# A nanobody against a sigma-70 domain protein

The target was an RNA polymerase sigma-70 domain-containing protein from Alphaproteobacteria.

Target sequence: MLMIALKNLDERERRILTQRRLVDDPLTLDELSKSFGISRERVRQVEVRAFEKLRKVVKNINYKSKNVNQ

Starting nanobody, numbered sequentially along its chain: EVQLVESGGGLVQPGGSLTLSCAASGSTSSIYDTAWYRQAPGKKRELVAEIDSGGSITYMDSVKGRFTISRDNAKNSVYLQMNSLRAEDTAVYYCAALTPVGLFRLKRHWGQGTLVTVSS

The predicted pose of the binder on its target:
Amino acid sequence: MLMIALKNLDERERRILTQRRLVDDPLTLDELSKSFGISRERVRQVEVRAFEKLRKVVKNINYKSKNVNQ
Amino acid sequence: EVQLVESGGGLVQPGGSLTLSCAASGSTSSIYDTAWYRQAPGKKRELVAEIDSGGSITYMDSVKGRFTISRDNAKNSVYLQMNSLRAEDTAVYYCAALTPVGLFRLKRHWGQGTLVTVSS
């Protein structure tokens, strides 16, 4: 499930989302900013966008599970 | 559980090369992602290179073209080839791996680190 949901994200989105929202010891905005060479605000924007994409994929999976012809 | 052991650190002159190794043991089939981090004295840790289970690779900008991450699944090992080393690359290098602990939840596991010193 996680691997499938993450495949809808581009590489930067997936890596930022993983390190910020999915790990029990998240990297900070500063750490990711330094590693990717982009601003803290840009990291935050990518994180929010990636999380919205993940949430949409999860919602669609749940809808299909409830409403698929049985 | 997953255990990580780094090796290959040492003293090297500027312009030189080193290969770091990260050997994983334990429940290694569950690894989603393996990465190299480094921490220089008095500085914050930074992500150097990352390879996911599908083979997608990311590098920090300052090492692109000089460092190469690779994986040997048969040996449960991840490598960092470091070329054209500079004094600024001096740091303790850590291997880290992500494993699942729940739905959409991952745990990061750290190795103990290997010291790389670049000095003339």

All structures and binding effects here were predicted by a model, so experiments might show something different.

## The CDR2 and CDR3 contacts

The first step changed nanobody Thr58 to Glu, Arg105 to Gly and Arg108 to Trp. Predicted binding was far weaker than for the starting baseline, and no reliable complex emerged. In CDR2, Thr58 had hydrogen-bonded to target Arg15. In CDR3, Arg108 had hydrogen-bonded to target Gln19 and formed a salt bridge with Asp25, a pairing unavailable to tryptophan.

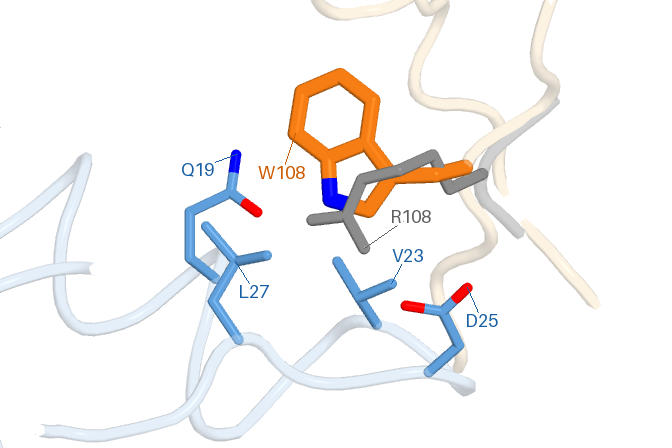
Arg108 to Trp, overlaid on the earlier pose, with the old side chain gray, the new orange, and target Gln19, Val23, Asp25 and Leu27 blue. Here and below, any dashes link polar atoms that lie close in one sampled model; only those that persist from model to model count as bonds in the text.

Changing Ile51 to Val, Ile57 to Leu and Leu106 to Thr gave a much poorer predicted binder, with no dependable placement. Both isoleucines had been peripheral, whereas Leu106 in CDR3 had nestled against target Leu2, Leu22 and Val23 and made backbone hydrogen bonds with Leu22 and Asp24. Smaller, polar threonine probably suited that hydrophobic patch less well.

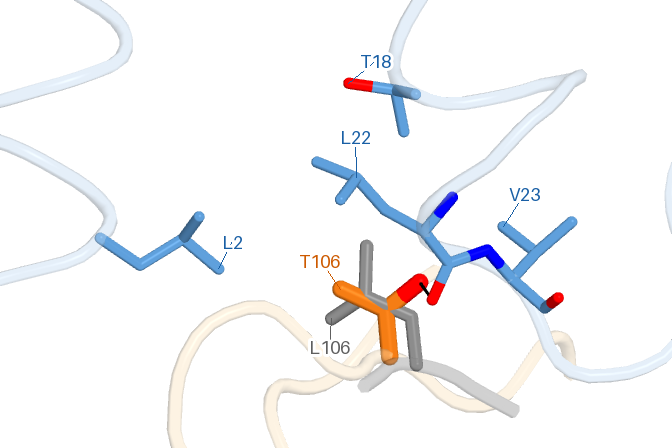
Leu106 to Thr beside target Leu2, Thr18, Leu22 and Val23.

With Glu50 to Arg and Arg108 to Tyr, the modelled interface deteriorated sharply and the pose became uncertain. The edits removed the charges that had paired with target Arg15 and Asp25, respectively. Arginine at position 50 may also have repelled target Arg15.

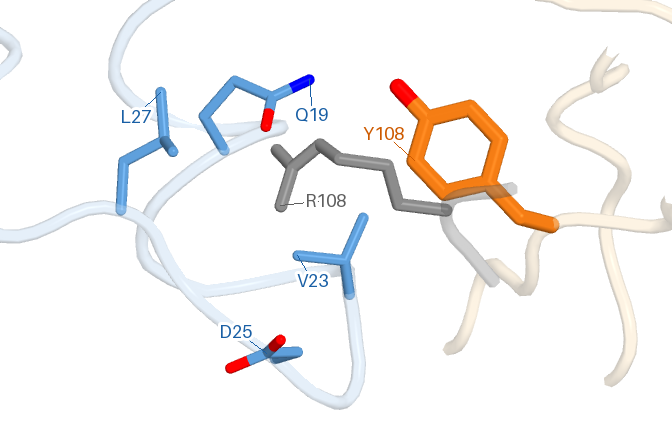
Arg108 to Tyr with target Gln19, Val23, Asp25 and Leu27.

Glu50 to Ser alone left predicted binding about the same, and the baseline was retained. This CDR2 glutamate had formed a salt bridge with target Arg15 and a hydrogen bond with Gln19. Serine hydrogen-bonded to Arg15 instead, while nanobody Ser56 gained a bond to target Arg14, perhaps compensating for the lost charge.

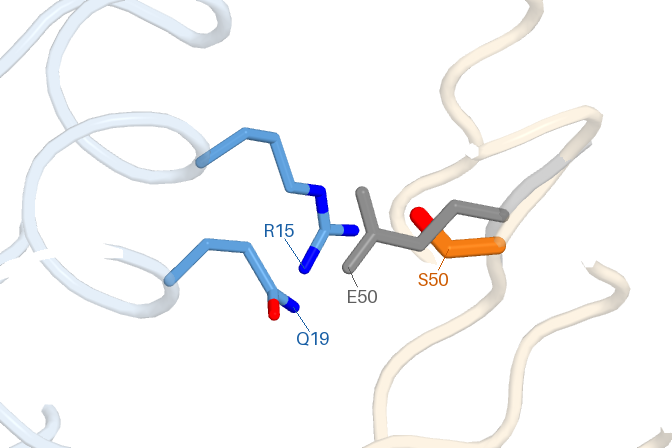
Glu50 to Ser beside target Arg15 and Gln19.

The combination of Thr58 to Glu, Phe104 to Ile and Leu106 to Trp was far inferior by the score and yielded no trustworthy pose. Phe104 and Leu106 had both rested on hydrophobic target residues, including Leu2. Tryptophan may have been too bulky at 106, although its effect could not be separated from the others.

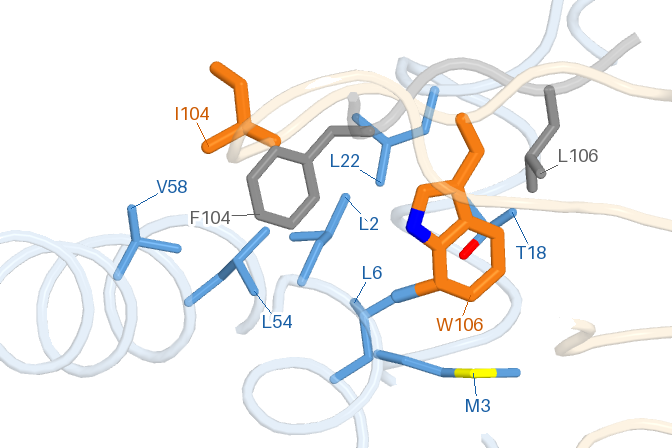
Leu106 to Trp and Phe104 to Ile near target Leu2, Leu22, Leu54 and Val58.

Asp52 to Glu with Phe104 to Leu made predicted binding much stronger, and this design became the baseline. The longer Glu52 kept the salt bridge to target Arg14 and added packing against Arg14 and Arg15, while nanobody Ser56 gained a hydrogen bond to that Arg15. Leu104 retained target Leu2 and Leu54 but gave up Ala5 and Val58. Extra reach in CDR2 or an easier fit in CDR3 could have explained the gain.

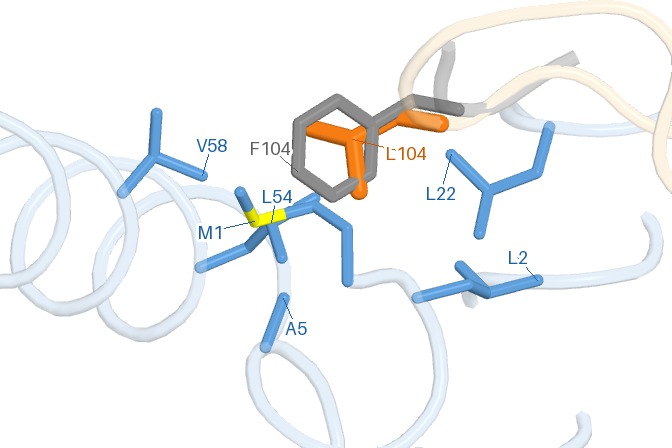
Phe104 to Leu among target Leu2, Ala5, Leu54 and Val58.

## Along CDR3 and its neighbouring loops

Lys107 to Thr produced a poorer predicted binder. Packing against target Asp24 gave way to a hydrogen bond, and a positive charge beside that acid disappeared. Farther away, framework Lys44 and Arg45 lost salt bridges to target Asp30 and Glu31, suggesting that the nanobody had shifted.

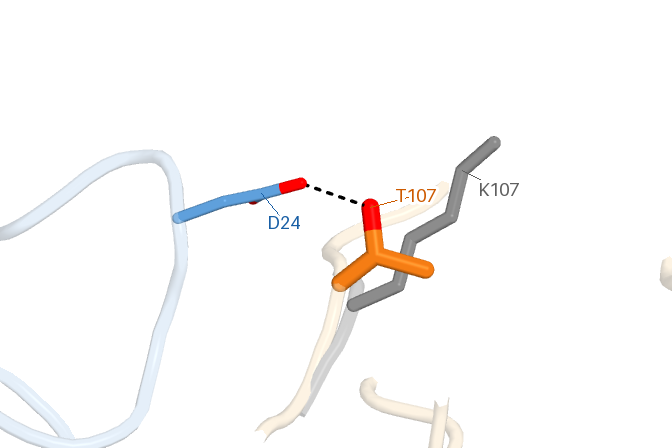
Lys107 to Thr beside target Asp24.

After Leu98 to Trp, the modelled interface deteriorated severely, leaving the nanobody without a settled position. Leucine had lain against target Val23. Since tryptophan is also hydrophobic, the likely difficulty was the size and shape of its ring.

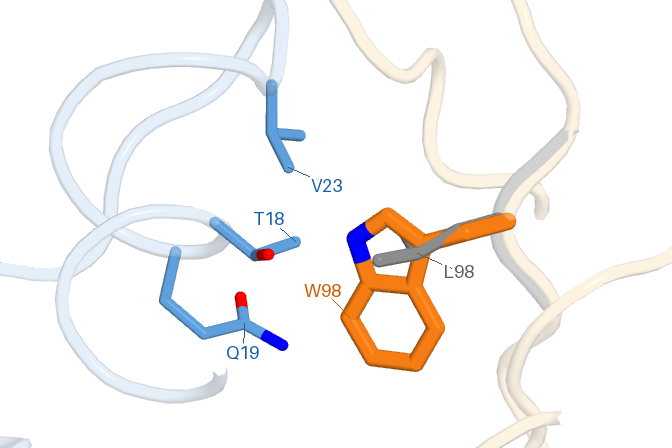
Leu98 to Trp, overlaid on the earlier pose, with target Thr18, Gln19 and Val23.

The next step combined Asp33 to Asn, Glu52 to Asp and Arg105 to Pro, and predicted binding was far weaker. No reliable pose remained. Shortening Glu52 may have undone its packing against target Arg14 and Arg15. The other positions had only grazed the target, though proline could have distorted the CDR3 backbone beside Leu106.

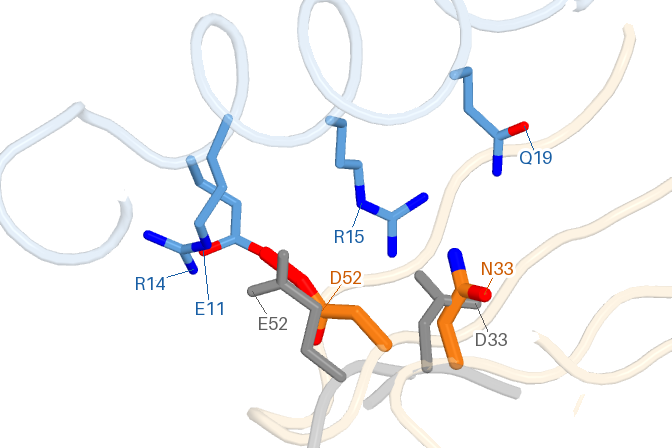
Glu52 to Asp and Asp33 to Asn with target Glu11, Arg14, Arg15 and Gln19.

A design carrying Thr58 to Trp, Leu103 to Lys and Arg108 to Leu was greatly inferior by the score, and its placement was doubtful. Lysine put a charge where Leu103 had touched target Met1. Leucine at 108 could not reproduce arginine's side-chain bonds to target Gln19 and Asp25.

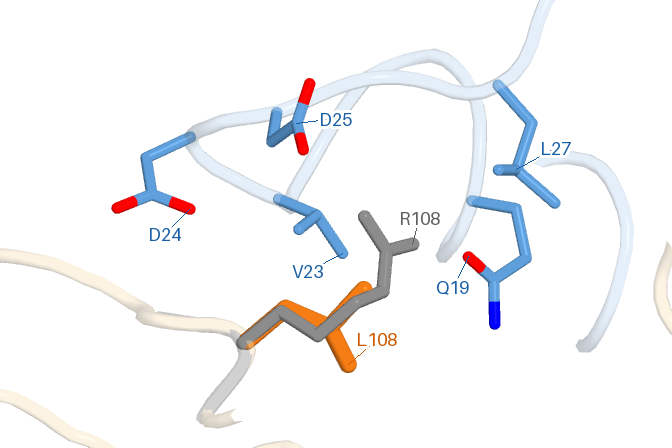
Arg108 to Leu, overlaid on the earlier pose, near target Gln19, Asp24 and Asp25.

Predicted binding was weaker with Ile57 to Gln and Lys107 to Thr. Position 57 stayed at the fringe of the interface. Thr107 again hydrogen-bonded to target Asp24, while nanobody Arg108 lost its backbone bond to that residue. Together with the earlier single edit, this suggested a preference for lysine over threonine.

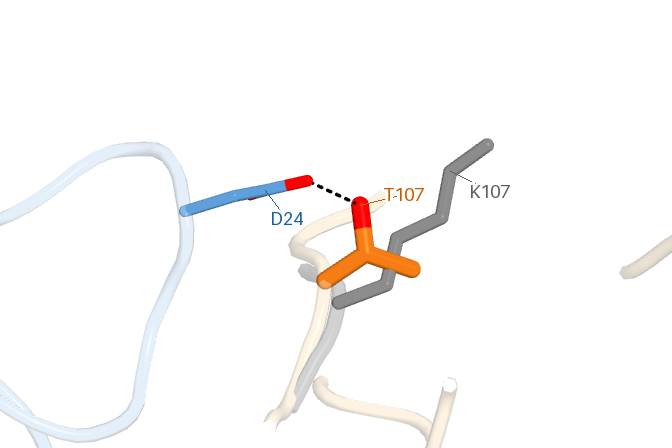
Lys107 to Thr next to target Asp24.

## Around target Arg15

Thr58 to Gln, Pro100 to Ile and Val101 to Ile together improved the modelled interface, and all were carried forward. Gln58 lacked threonine's hydrogen bond but still lay against target Arg15 and Phe36. In CDR3, Ile100 reached target Leu2, whereas Ile101 made no lasting contact. Nanobody Tyr32 and Leu106 gained packing with target Thr18, although Leu106 lost its contacts with Leu2 and Asp24. The redistributed packing may have outweighed the lost bonds.

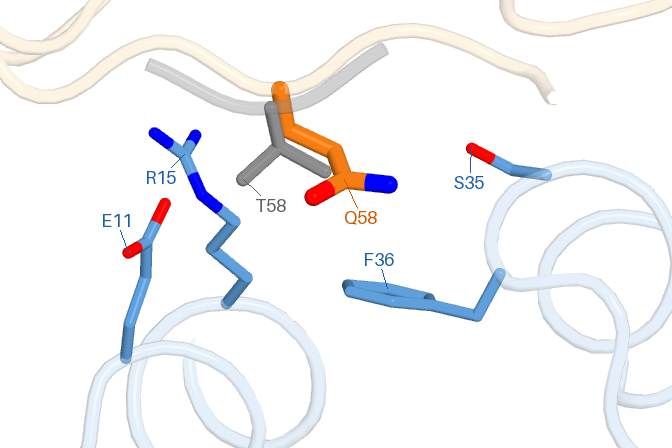
Thr58 to Gln with target Glu11, Arg15, Ser35 and Phe36.

Glu50 to Asp gave a better predicted binder, which became the baseline. The shorter acid gave up the hydrogen bond to target Gln19 but kept the Arg15 salt bridge and packed against that arginine. Nanobody Glu52 now paired with Arg15 too, and Gln58 bonded to the backbone of target Ser35. As serine had merely matched glutamate earlier, the benefit seemed to come from combining compactness with negative charge.

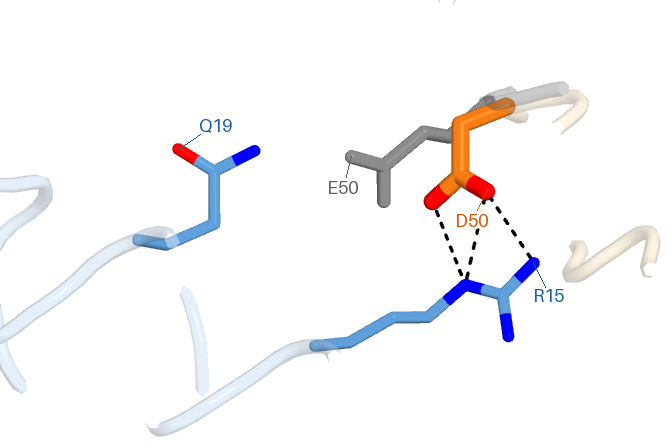
Edit Glu50 to Asp beside target Arg15 and Gln19.

Changing Asp50 to Glu, Gln58 to Ile and Leu103 to Ala made predicted binding much weaker. Glu50 still paired with target Arg15, and Ala103 still touched target Met1. However, isoleucine could not supply glutamine's hydrogen bond to target Ser35, and framework Met60 lost contact with target Lys34 and Ser35. These losses probably compounded the reversal at position 50.

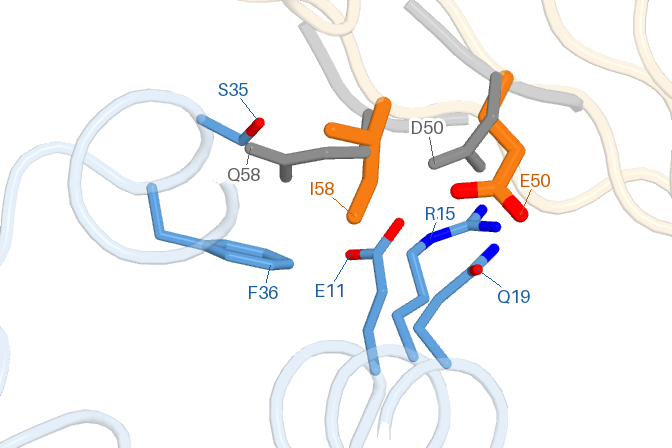
Gln58 to Ile and Asp50 to Glu near target Arg15, Ser35 and Phe36.

Tyr32 to Leu with Glu52 to Tyr proved far inferior by the score, and no convincing complex formed. Tyr32 in CDR1 had spanned target Leu2, Met3, Leu6 and Thr18, a surface that leucine might cover less fully. Neutral tyrosine at 52 could not form salt bridges with target Arg14 and Arg15.

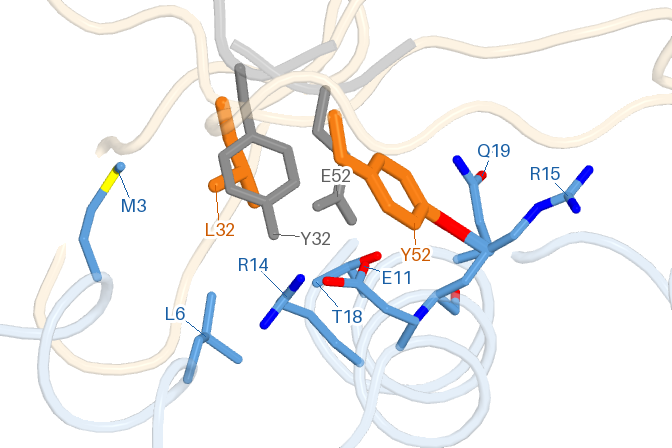
Tyr32 to Leu and Glu52 to Tyr near target Met3, Leu6, Arg14 and Arg15.

Following Asp50 to Trp and Ile100 to Val, the modelled interface deteriorated greatly. Valine preserved the contact with target Leu2, and tryptophan touched target Arg15, but without a salt bridge. Nanobody Glu52 also lost its bridge to that arginine, and Gln58 its packing there, suggesting that the bulky ring disturbed its neighbours.

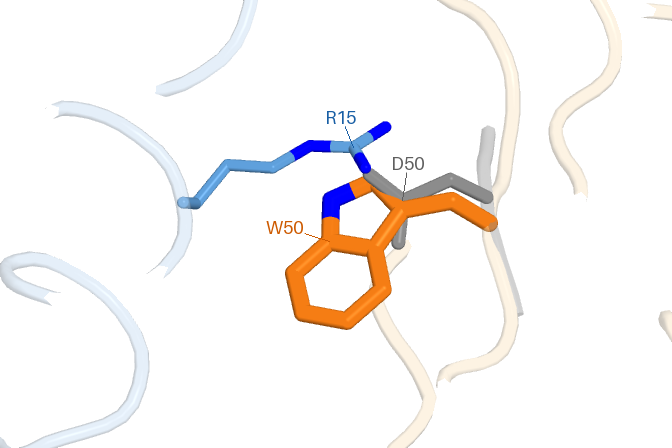
Asp50 to Trp beside target Arg15.

## The target's acidic residues

Gln58 to Asn, Leu103 to Val and Arg108 to Thr yielded a far poorer predicted binder with an unresolved pose. Each edit shortened a contacting side chain. Threonine lacked the charge to pair with target Asp25, while asparagine and valine may have fallen short of target Ser35 and Met1, respectively.

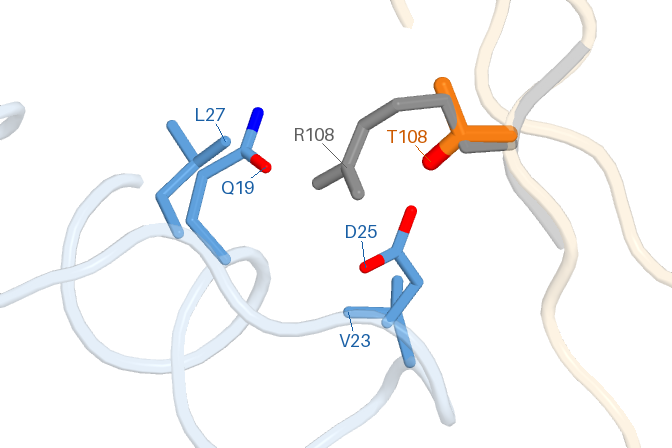
Arg108 to Thr, overlaid on the earlier pose, with target Gln19, Asp25 and Leu27.

With Tyr59 to His, Leu106 to Ser and Arg108 to Tyr, predicted binding was much weaker, and the nanobody could not be placed reliably. Tyr59 had only brushed target Ser35. More plausible causes were removing the leucine that covered target Thr18, Leu22 and Val23, and the charge that faced Asp25.

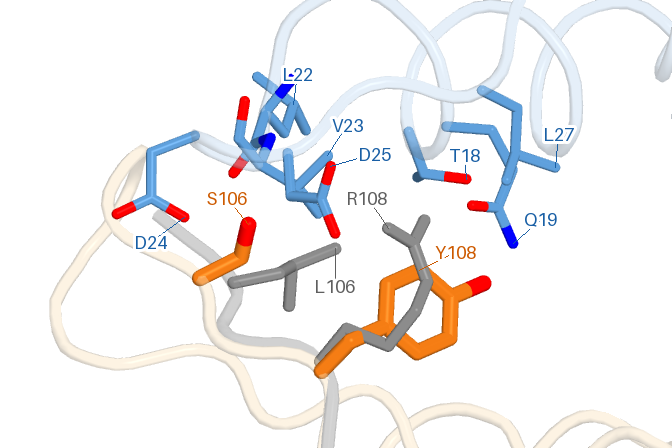
Arg108 to Tyr and Leu106 to Ser, overlaid on the earlier pose, near target Leu22, Val23 and Asp25.

Ser56 to Glu alone was far inferior by the score. This CDR2 serine had hydrogen-bonded to target Glu11 and Arg15. Glutamate kept the backbone bond to Arg15 but brought a negative charge close to Glu11, and nanobody Glu52 lost its salt bridge to Arg15. Repulsion between the acids was the likely cause.

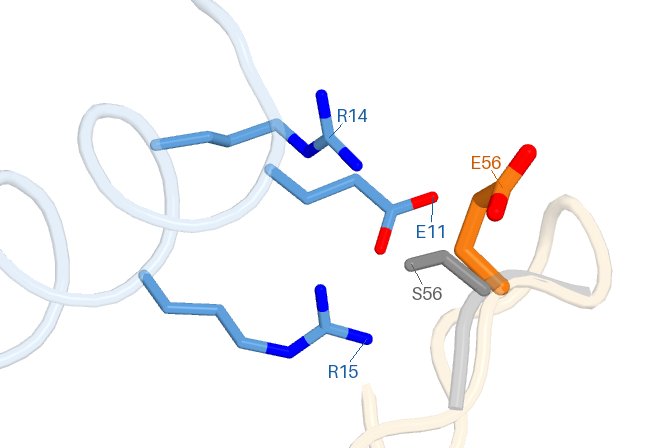
Ser56 to Glu with target Glu11, Arg14 and Arg15.

## The interface as a whole

The best design carried Glu50 to Asp, Asp52 to Glu, Thr58 to Gln, Pro100 to Ile, Val101 to Ile and Phe104 to Leu. It was a far better predicted binder than the start, with a confidently modelled interface.

Final sequence: EVQLVESGGGLVQPGGSLTLSCAASGSTSSIYDTAWYRQAPGKKRELVADIESGGSIQYMDSVKGRFTISRDNAKNSVYLQMNSLRAEDTAVYYCAALTIIGLLRLKRHWGQGTLVTVSS

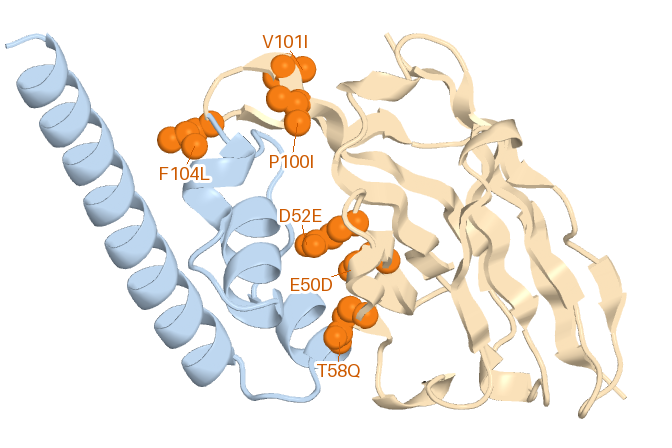
The final complex, with the target pale blue, the nanobody pale orange and the changed side chains as orange spheres.

The predictions favored acids of matched length facing target Arg14 and Arg15: a compact Asp50 and a longer Glu52, supported by neutral, polar Ser56 and Gln58. Against the target's hydrophobic surface, the favored design placed aromatic Tyr32 and medium-sized aliphatic residues at 98, 100, 103, 104 and 106. It kept positive Lys107 and Arg108 for the target loop containing Asp24 and Asp25, and complementary framework charges at 44 to 46 for target Asp30, Glu31 and Lys34.

Single edits argued against a bulky ring at 98, an acid at 56 and threonine at 107. Replacing Leu106 or Arg108, or putting a large residue such as arginine or tryptophan at 50, always accompanied much weaker predicted binding, although those edits were only tried alongside others.